# Mutating a minibinder against a bacterial PepSY domain-containing protein

The target was a bacterial PepSY domain-containing protein: MRLVWLVIAMWGMMGAASAQSATAALQNCLPPREMQEAVASKGVVAPAMAVMTARRQVPNADVVRANLCRSSDTLVYVIMALQKDGRIVQVMIDGSTGRVKSVH

The starting binder was a helical design of 68 residues: TEEFLEEFYRYYKSEKMEEIYREFLRLVSEGDKKKARRFLRRLLRENGDDEEALDFFFFFLQFLDADD

The target's site combined a largely hydrophobic patch, including Met35, Pro47, Val51 and Tyr77, with the charged residues Arg33, Asp62 and Arg65. The binder's fourth helix covered the patch, supported by helices 1 and 3.

All structures and changes in binding here were computed by a model, not measured. Each mutant was made from the best design so far and compared with it.

## 1. Arg41Val and Phe58Ile

Arg41Val with Phe58Ile was predicted to be tolerated, but brought no gain and was not kept. On helix 4, Phe58 had spanned the hydrophobic patch, whereas isoleucine reached only target Pro47 and Val51. The binder shifted, and new helix 3 contacts, including Val41 against target Val64, may have compensated.

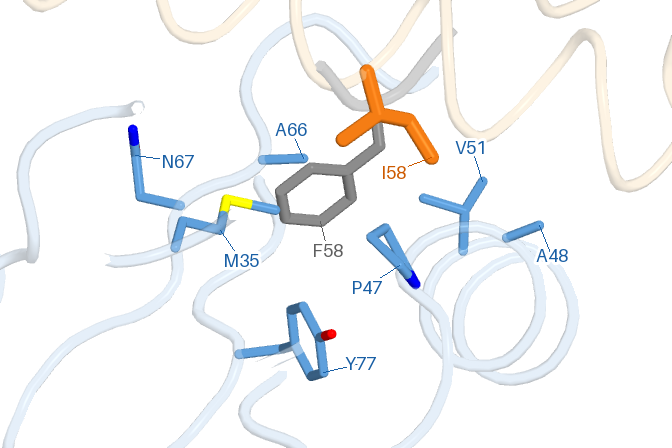
Phe58Ile beside target Met35, Pro47 and Val51, with the old side chain gray, the new one orange and target residues blue. In every panel, a dashed line is a polar contact in that particular model; the text follows the consensus of the predictions, so the two can differ.

## 2. Phe4Val and Asp55Asn

Phe4Val with Asp55Asn ranked higher and became the best design so far. On helix 1, valine kept target Pro32 and Arg33 but released Gln36, which binder Phe8 picked up. On helix 4, asparagine preserved the hydrogen bond to the target's Ala48 backbone and added packing there. Either mutation could explain the gain.

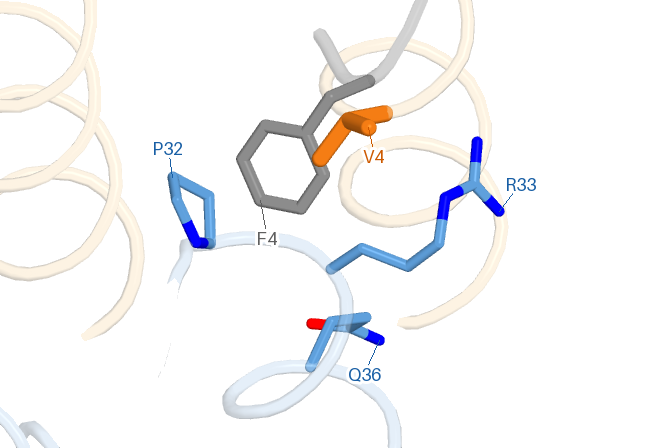
Phe4Val near target Pro32, Arg33 and Gln36.

## 3. Phe8Ile and Glu51Val

Phe8Ile and Glu51Val left predicted binding about the same and were dropped. The new side chains still touched target Gln36 and Ala48, respectively, suggesting that these contacts required neither a ring nor a charge.

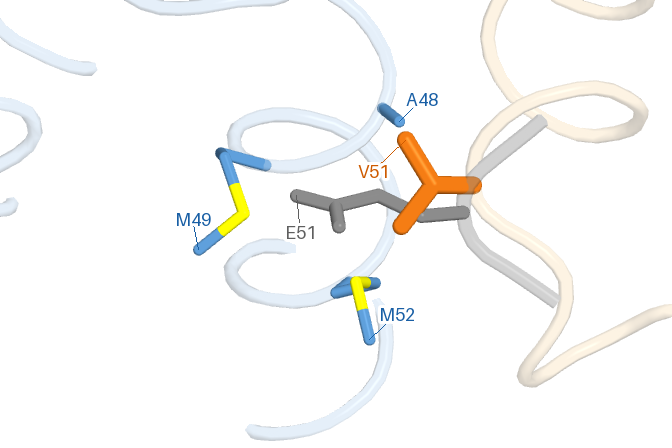
Glu51Val beside target Ala48, Met49 and Met52.

## 4. Tyr11Arg and Leu44Ile

Tyr11Arg plus Leu44Ile was predicted to be advantageous, and both were carried forward. Position 11 lost target Ala40 and only grazed Gln36, while position 44 kept target Val63 but lost Arg55. The benefit may have come from a shift that brought Arg37 and Arg41, on binder helix 3, against target Val64.

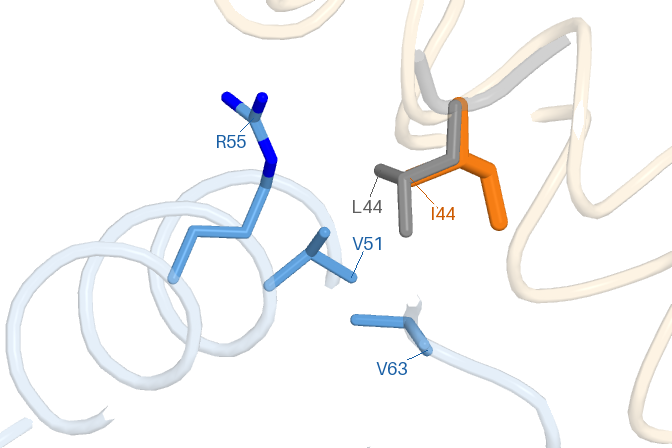
Leu44Ile near target Val51, Arg55 and Val63, with the old binder overlaid on the new pose.

## 5. Lys13Met and Ile44Leu

The mutant carrying Lys13Met and Ile44Leu ranked far lower. Loop position 13 had no steady target contact before or after. Leucine traded target Val63 for Arg55, and the binder moved, undoing helix 3's contacts with target Val64. That points toward position 44, although an indirect effect of Met13 remains possible.

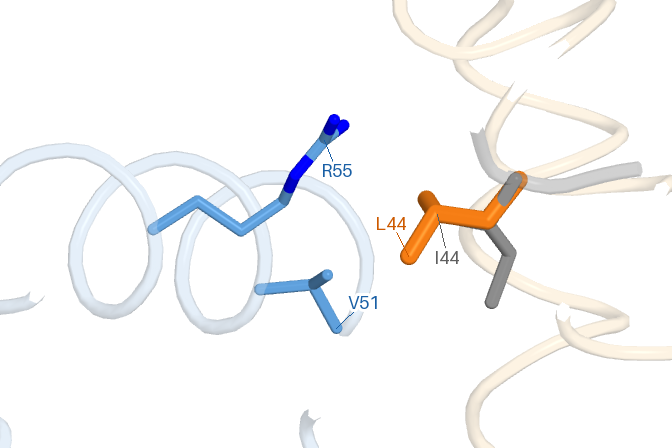
Ile44Leu near target Val51 and Arg55, with the old binder overlaid on the new pose.

## 6. Arg11Val

Arg11Val was predicted to be neutral, so arginine stayed. It had only brushed target Gln36, and valine made no lasting contact, suggesting that this helix 1 position contributed little in this pose.

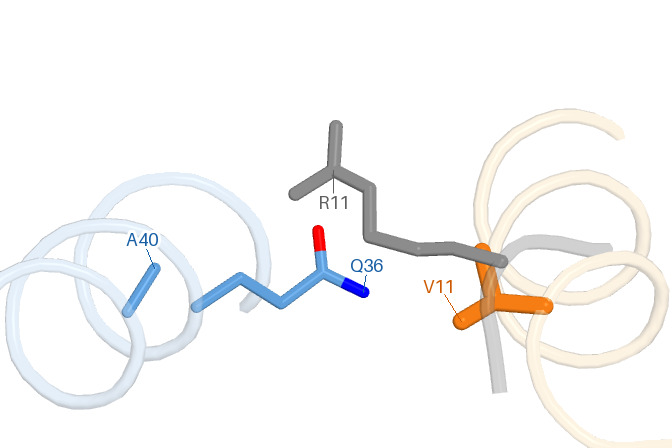
Arg11Val with target Gln36 and Ala40.

## 7. Phe58Tyr and Asp68His

With Phe58Tyr and Asp68His, the design was predicted to bind worse. Tyrosine retained the ring's packing and added hydrogen bonds to the target backbone at Asn67 and Leu68, while the binder's terminal histidine found no steady partner. Binder Phe59 and Gln62 lost some packing, however, so accommodating the hydroxyl may have cost more than it returned.

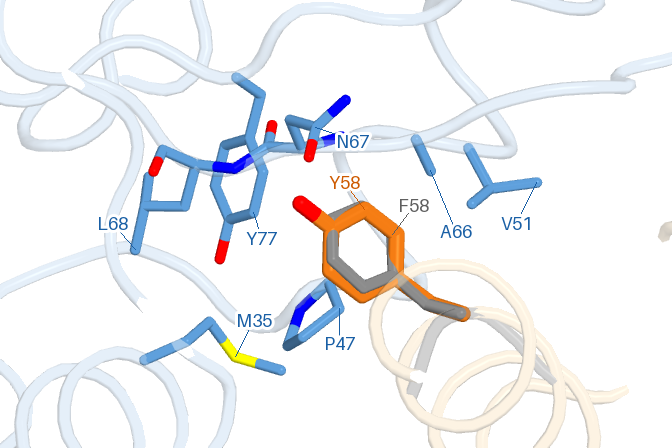
Phe58Tyr among target Met35, Asn67, Leu68 and Tyr77.

## 8. Phe58Ala

Phe58Ala was predicted to be tolerated, though it was not adopted. The ring's broad packing gave way to faint contact with target Pro47, Val51 and Ala66. The contacts do not explain why so large a loss mattered so little.

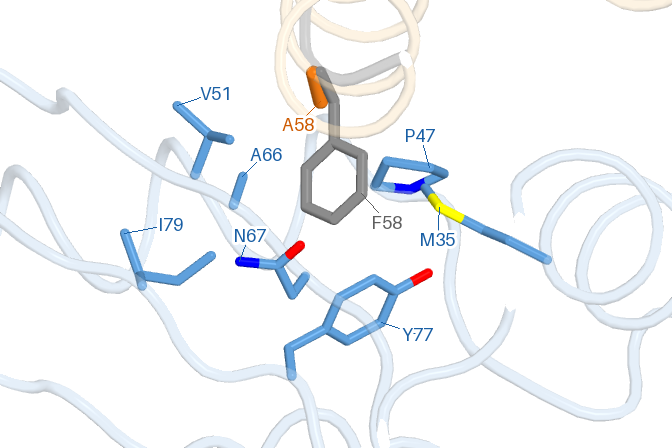
Phe58Ala facing target Pro47, Val51, Ala66 and Tyr77.

## 9. Arg37Lys and Arg41Lys

Arg37Lys and Arg41Lys ranked about level with the best design so far and were set aside. Position 37 lost its hydrogen bond to the target's Val64 backbone, and the binder shifted. Lys41, still positive, preserved the salt bridge to target Asp62, which may have softened the change.

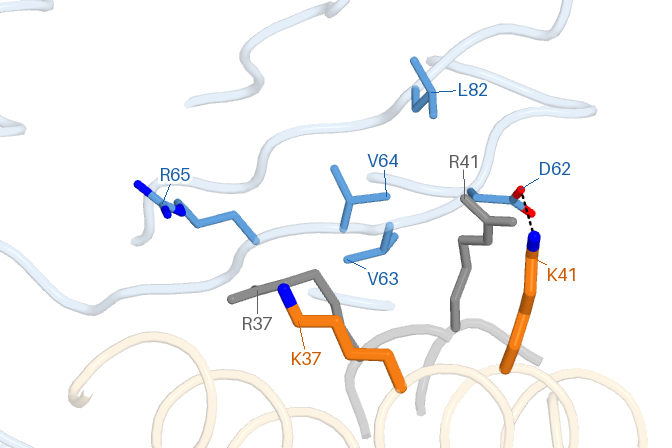
Arg37Lys and Arg41Lys along target Asp62, Val64 and Arg65.

## 10. Asp49Tyr and Asp65Val

Asp49Tyr with Asp65Val was much less likely to bind, by the model, which could not place the binder reliably. Loop residue Asp49 had lightly touched target Met52, and Asp65 on helix 4 had formed a salt bridge with target Arg65. Both acids became more hydrophobic residues, and their effects could not be separated.

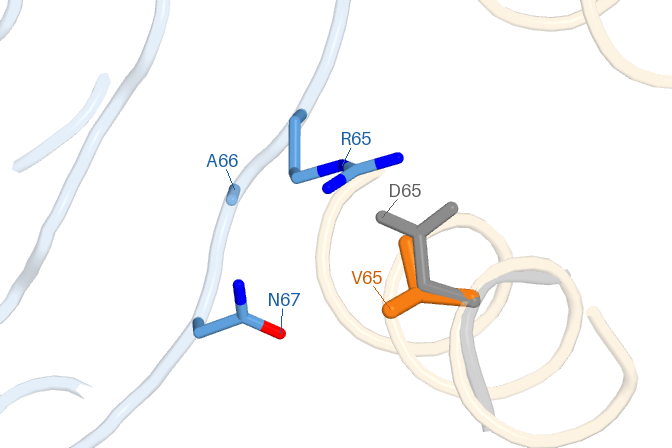
Asp65Val with target Arg65, Ala66 and Asn67.

## 11. Phe59His and Gln62Met

Phe59His and Gln62Met made little difference to predicted binding and were not retained. On helix 4, histidine exchanged target Pro32 and Gln36 for Met35. Methionine gave up glutamine's hydrogen bond to the target's Leu30 backbone but still lay against Pro32 and Met35, so that bond appeared dispensable here.

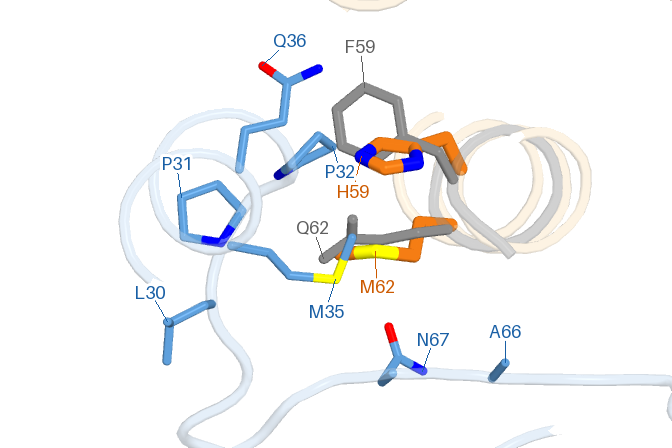
Phe59His and Gln62Met near target Leu30, Pro32, Met35 and Gln36.

## 12. Phe58Trp and Leu61Ile

Together, Phe58Trp and Leu61Ile were predicted to be severely damaging, leaving no dependable bound arrangement. Tryptophan may have been too bulky for the hydrophobic patch. Alternatively, isoleucine's branch near the backbone may have spoiled the fit that leucine had against target Val64, Arg65 and Ala66.

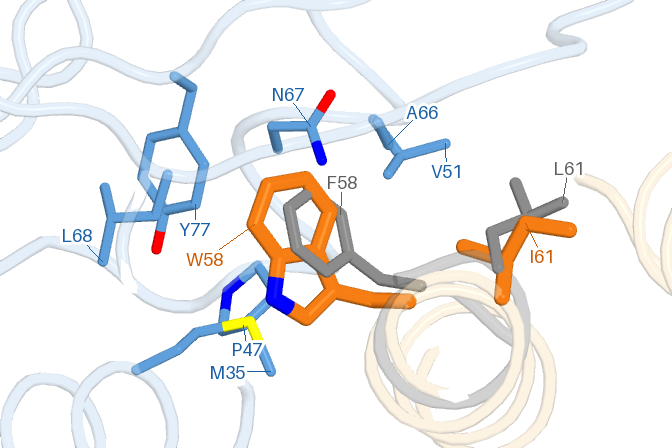
Phe58Trp and Leu61Ile with target Met35, Val51, Ala66 and Tyr77.

## 13. Glu51Trp

Glu51Trp ranked far lower, and the binder's placement became uncertain. Glutamate had rested against target Ala48 and Met52. Since valine was tolerated here in mutant 3, tryptophan's bulk is a likelier cause than the lost charge.

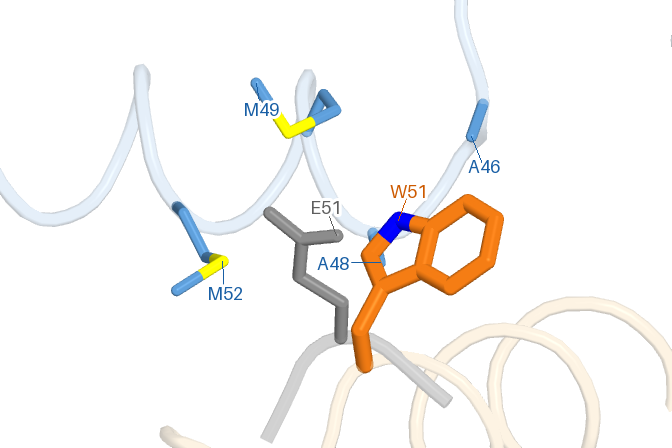
Glu51Trp with target Ala46, Ala48 and Met52.

## 14. Leu61Val

Leu61Val was predicted to destabilize the complex greatly. Leucine had packed along the target strand from Val64 to Ala66, which the shorter valine hardly reached. The binder shifted and its Arg37 lost the hydrogen bond to that strand, suggesting that leucine's reach helped seat the wider interface.

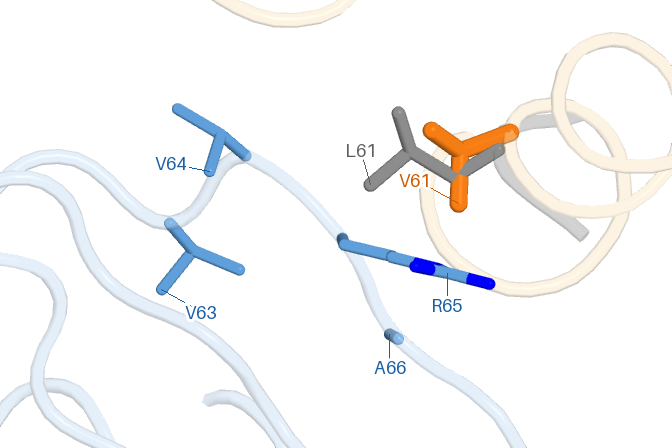
Leu61Val opposite target Val63, Val64, Arg65 and Ala66.

## 15. Glu7Asp and Arg41Pro

Glu7Asp combined with Arg41Pro was predicted to bind worse. The shorter aspartate lost the salt bridge to target Arg33, and proline lost the one to target Asp62. Proline may also have strained helix 3, since it cannot donate a backbone hydrogen bond.

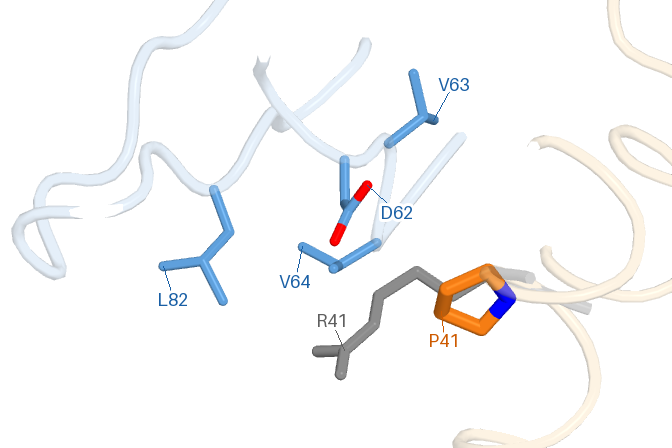
Arg41Pro near target Asp62, Val63 and Val64.

## 16. Phe8Tyr

Phe8Tyr left the ranking essentially unchanged, and phenylalanine remained. Both rings leaned on target Gln36 from helix 1, and the added hydroxyl found no new partner on the target.

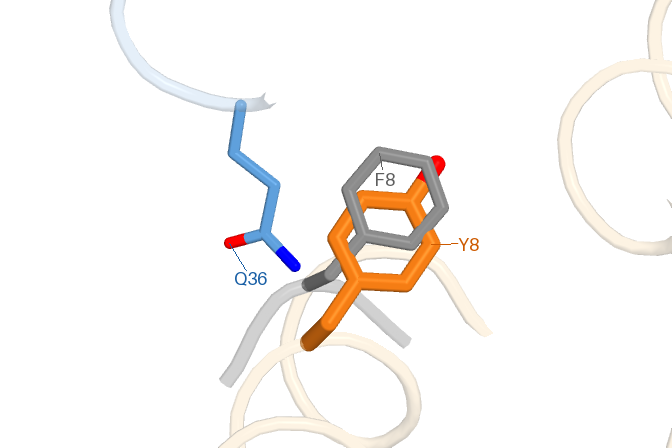
Phe8Tyr beside target Gln36.

## 17. Asp65Ser

Asp65Ser was predicted to stabilize the complex and was carried forward. Serine gave up the salt bridge to target Arg65 but still packed against it. The binder shifted, pairing its Arg11 with target Glu37 in a salt bridge, bringing its Phe57 onto target Val51 and moving its Ile44 from target Val63 to Arg55. A small, neutral side chain may have allowed a better overall fit.

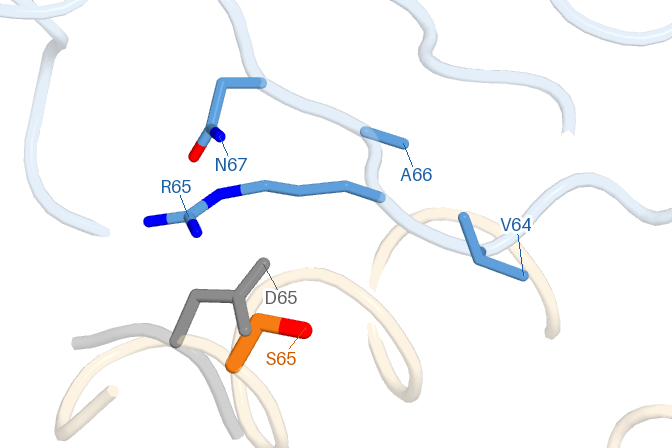
Asp65Ser near target Val64, Arg65 and Asn67.

## 18. Asp32Lys and Gln62Leu

Asp32Lys and Gln62Leu made the design less likely to bind, by the model. Loop position 32 had no steady target contact either way. Leucine left target Leu30 and Pro32 for Met35, Ala66, Asn67 and Tyr77, and binder Arg11 lost its salt bridge. Those losses may have outweighed the added packing, though the charge reversal could also have contributed.

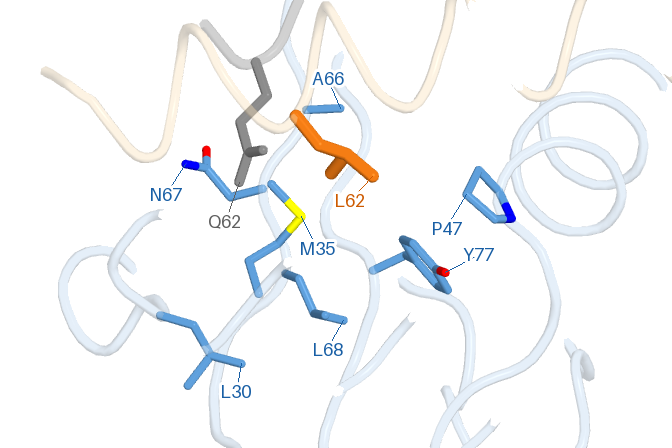
Gln62Leu among target Leu30, Met35, Asn67 and Tyr77.

## What this target wants from a binder

The best design overall was mutant 17, which ranked far higher than the start and carried Phe4Val, Tyr11Arg, Leu44Ile, Asp55Asn and Asp65Ser.

Its sequence was: TEEVLEEFYRRYKSEKMEEIYREFLRLVSEGDKKKARRFLRRLIRENGDDEEALNFFFFFLQFLSADD

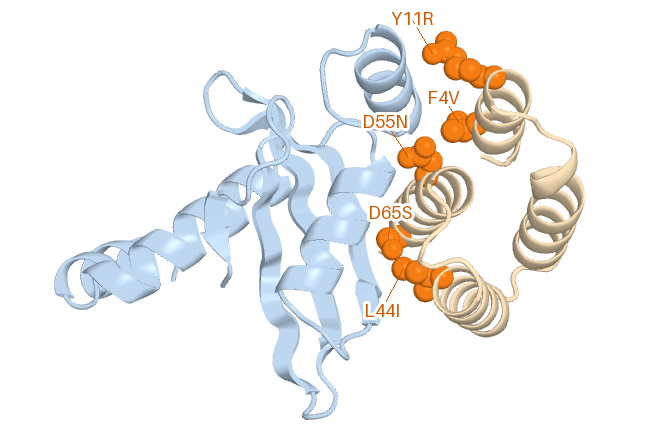
The final complex, with the target pale blue, the binder pale orange and side chains that differ from the start as orange spheres.

The predictions favor an interface carried by binder helix 4, with hydrophobic side chains at 54, 57, 58 and 61. Leucine at 61 had the clearest support, whereas Phe58 could shrink to alanine despite its extensive contacts. Around this core, the favored binder had Asn55 and Gln62 hydrogen bonding to the target backbone, and a small, neutral serine at 65.

On the supporting helices, the predictions favor complementary charges, with binder Glu7 facing target Arg33 and binder Arg11 facing target Glu37. They also favor valine at 4 and isoleucine at 44, though these, like Arg11 and Asn55, arrived in pairs. They argue against shortening binder Leu61 or placing tryptophan at 51. More tentatively, because the mutations were paired, they disfavor rings larger than phenylalanine at 58, leucine at 62, valine at 65 and proline in helix 3.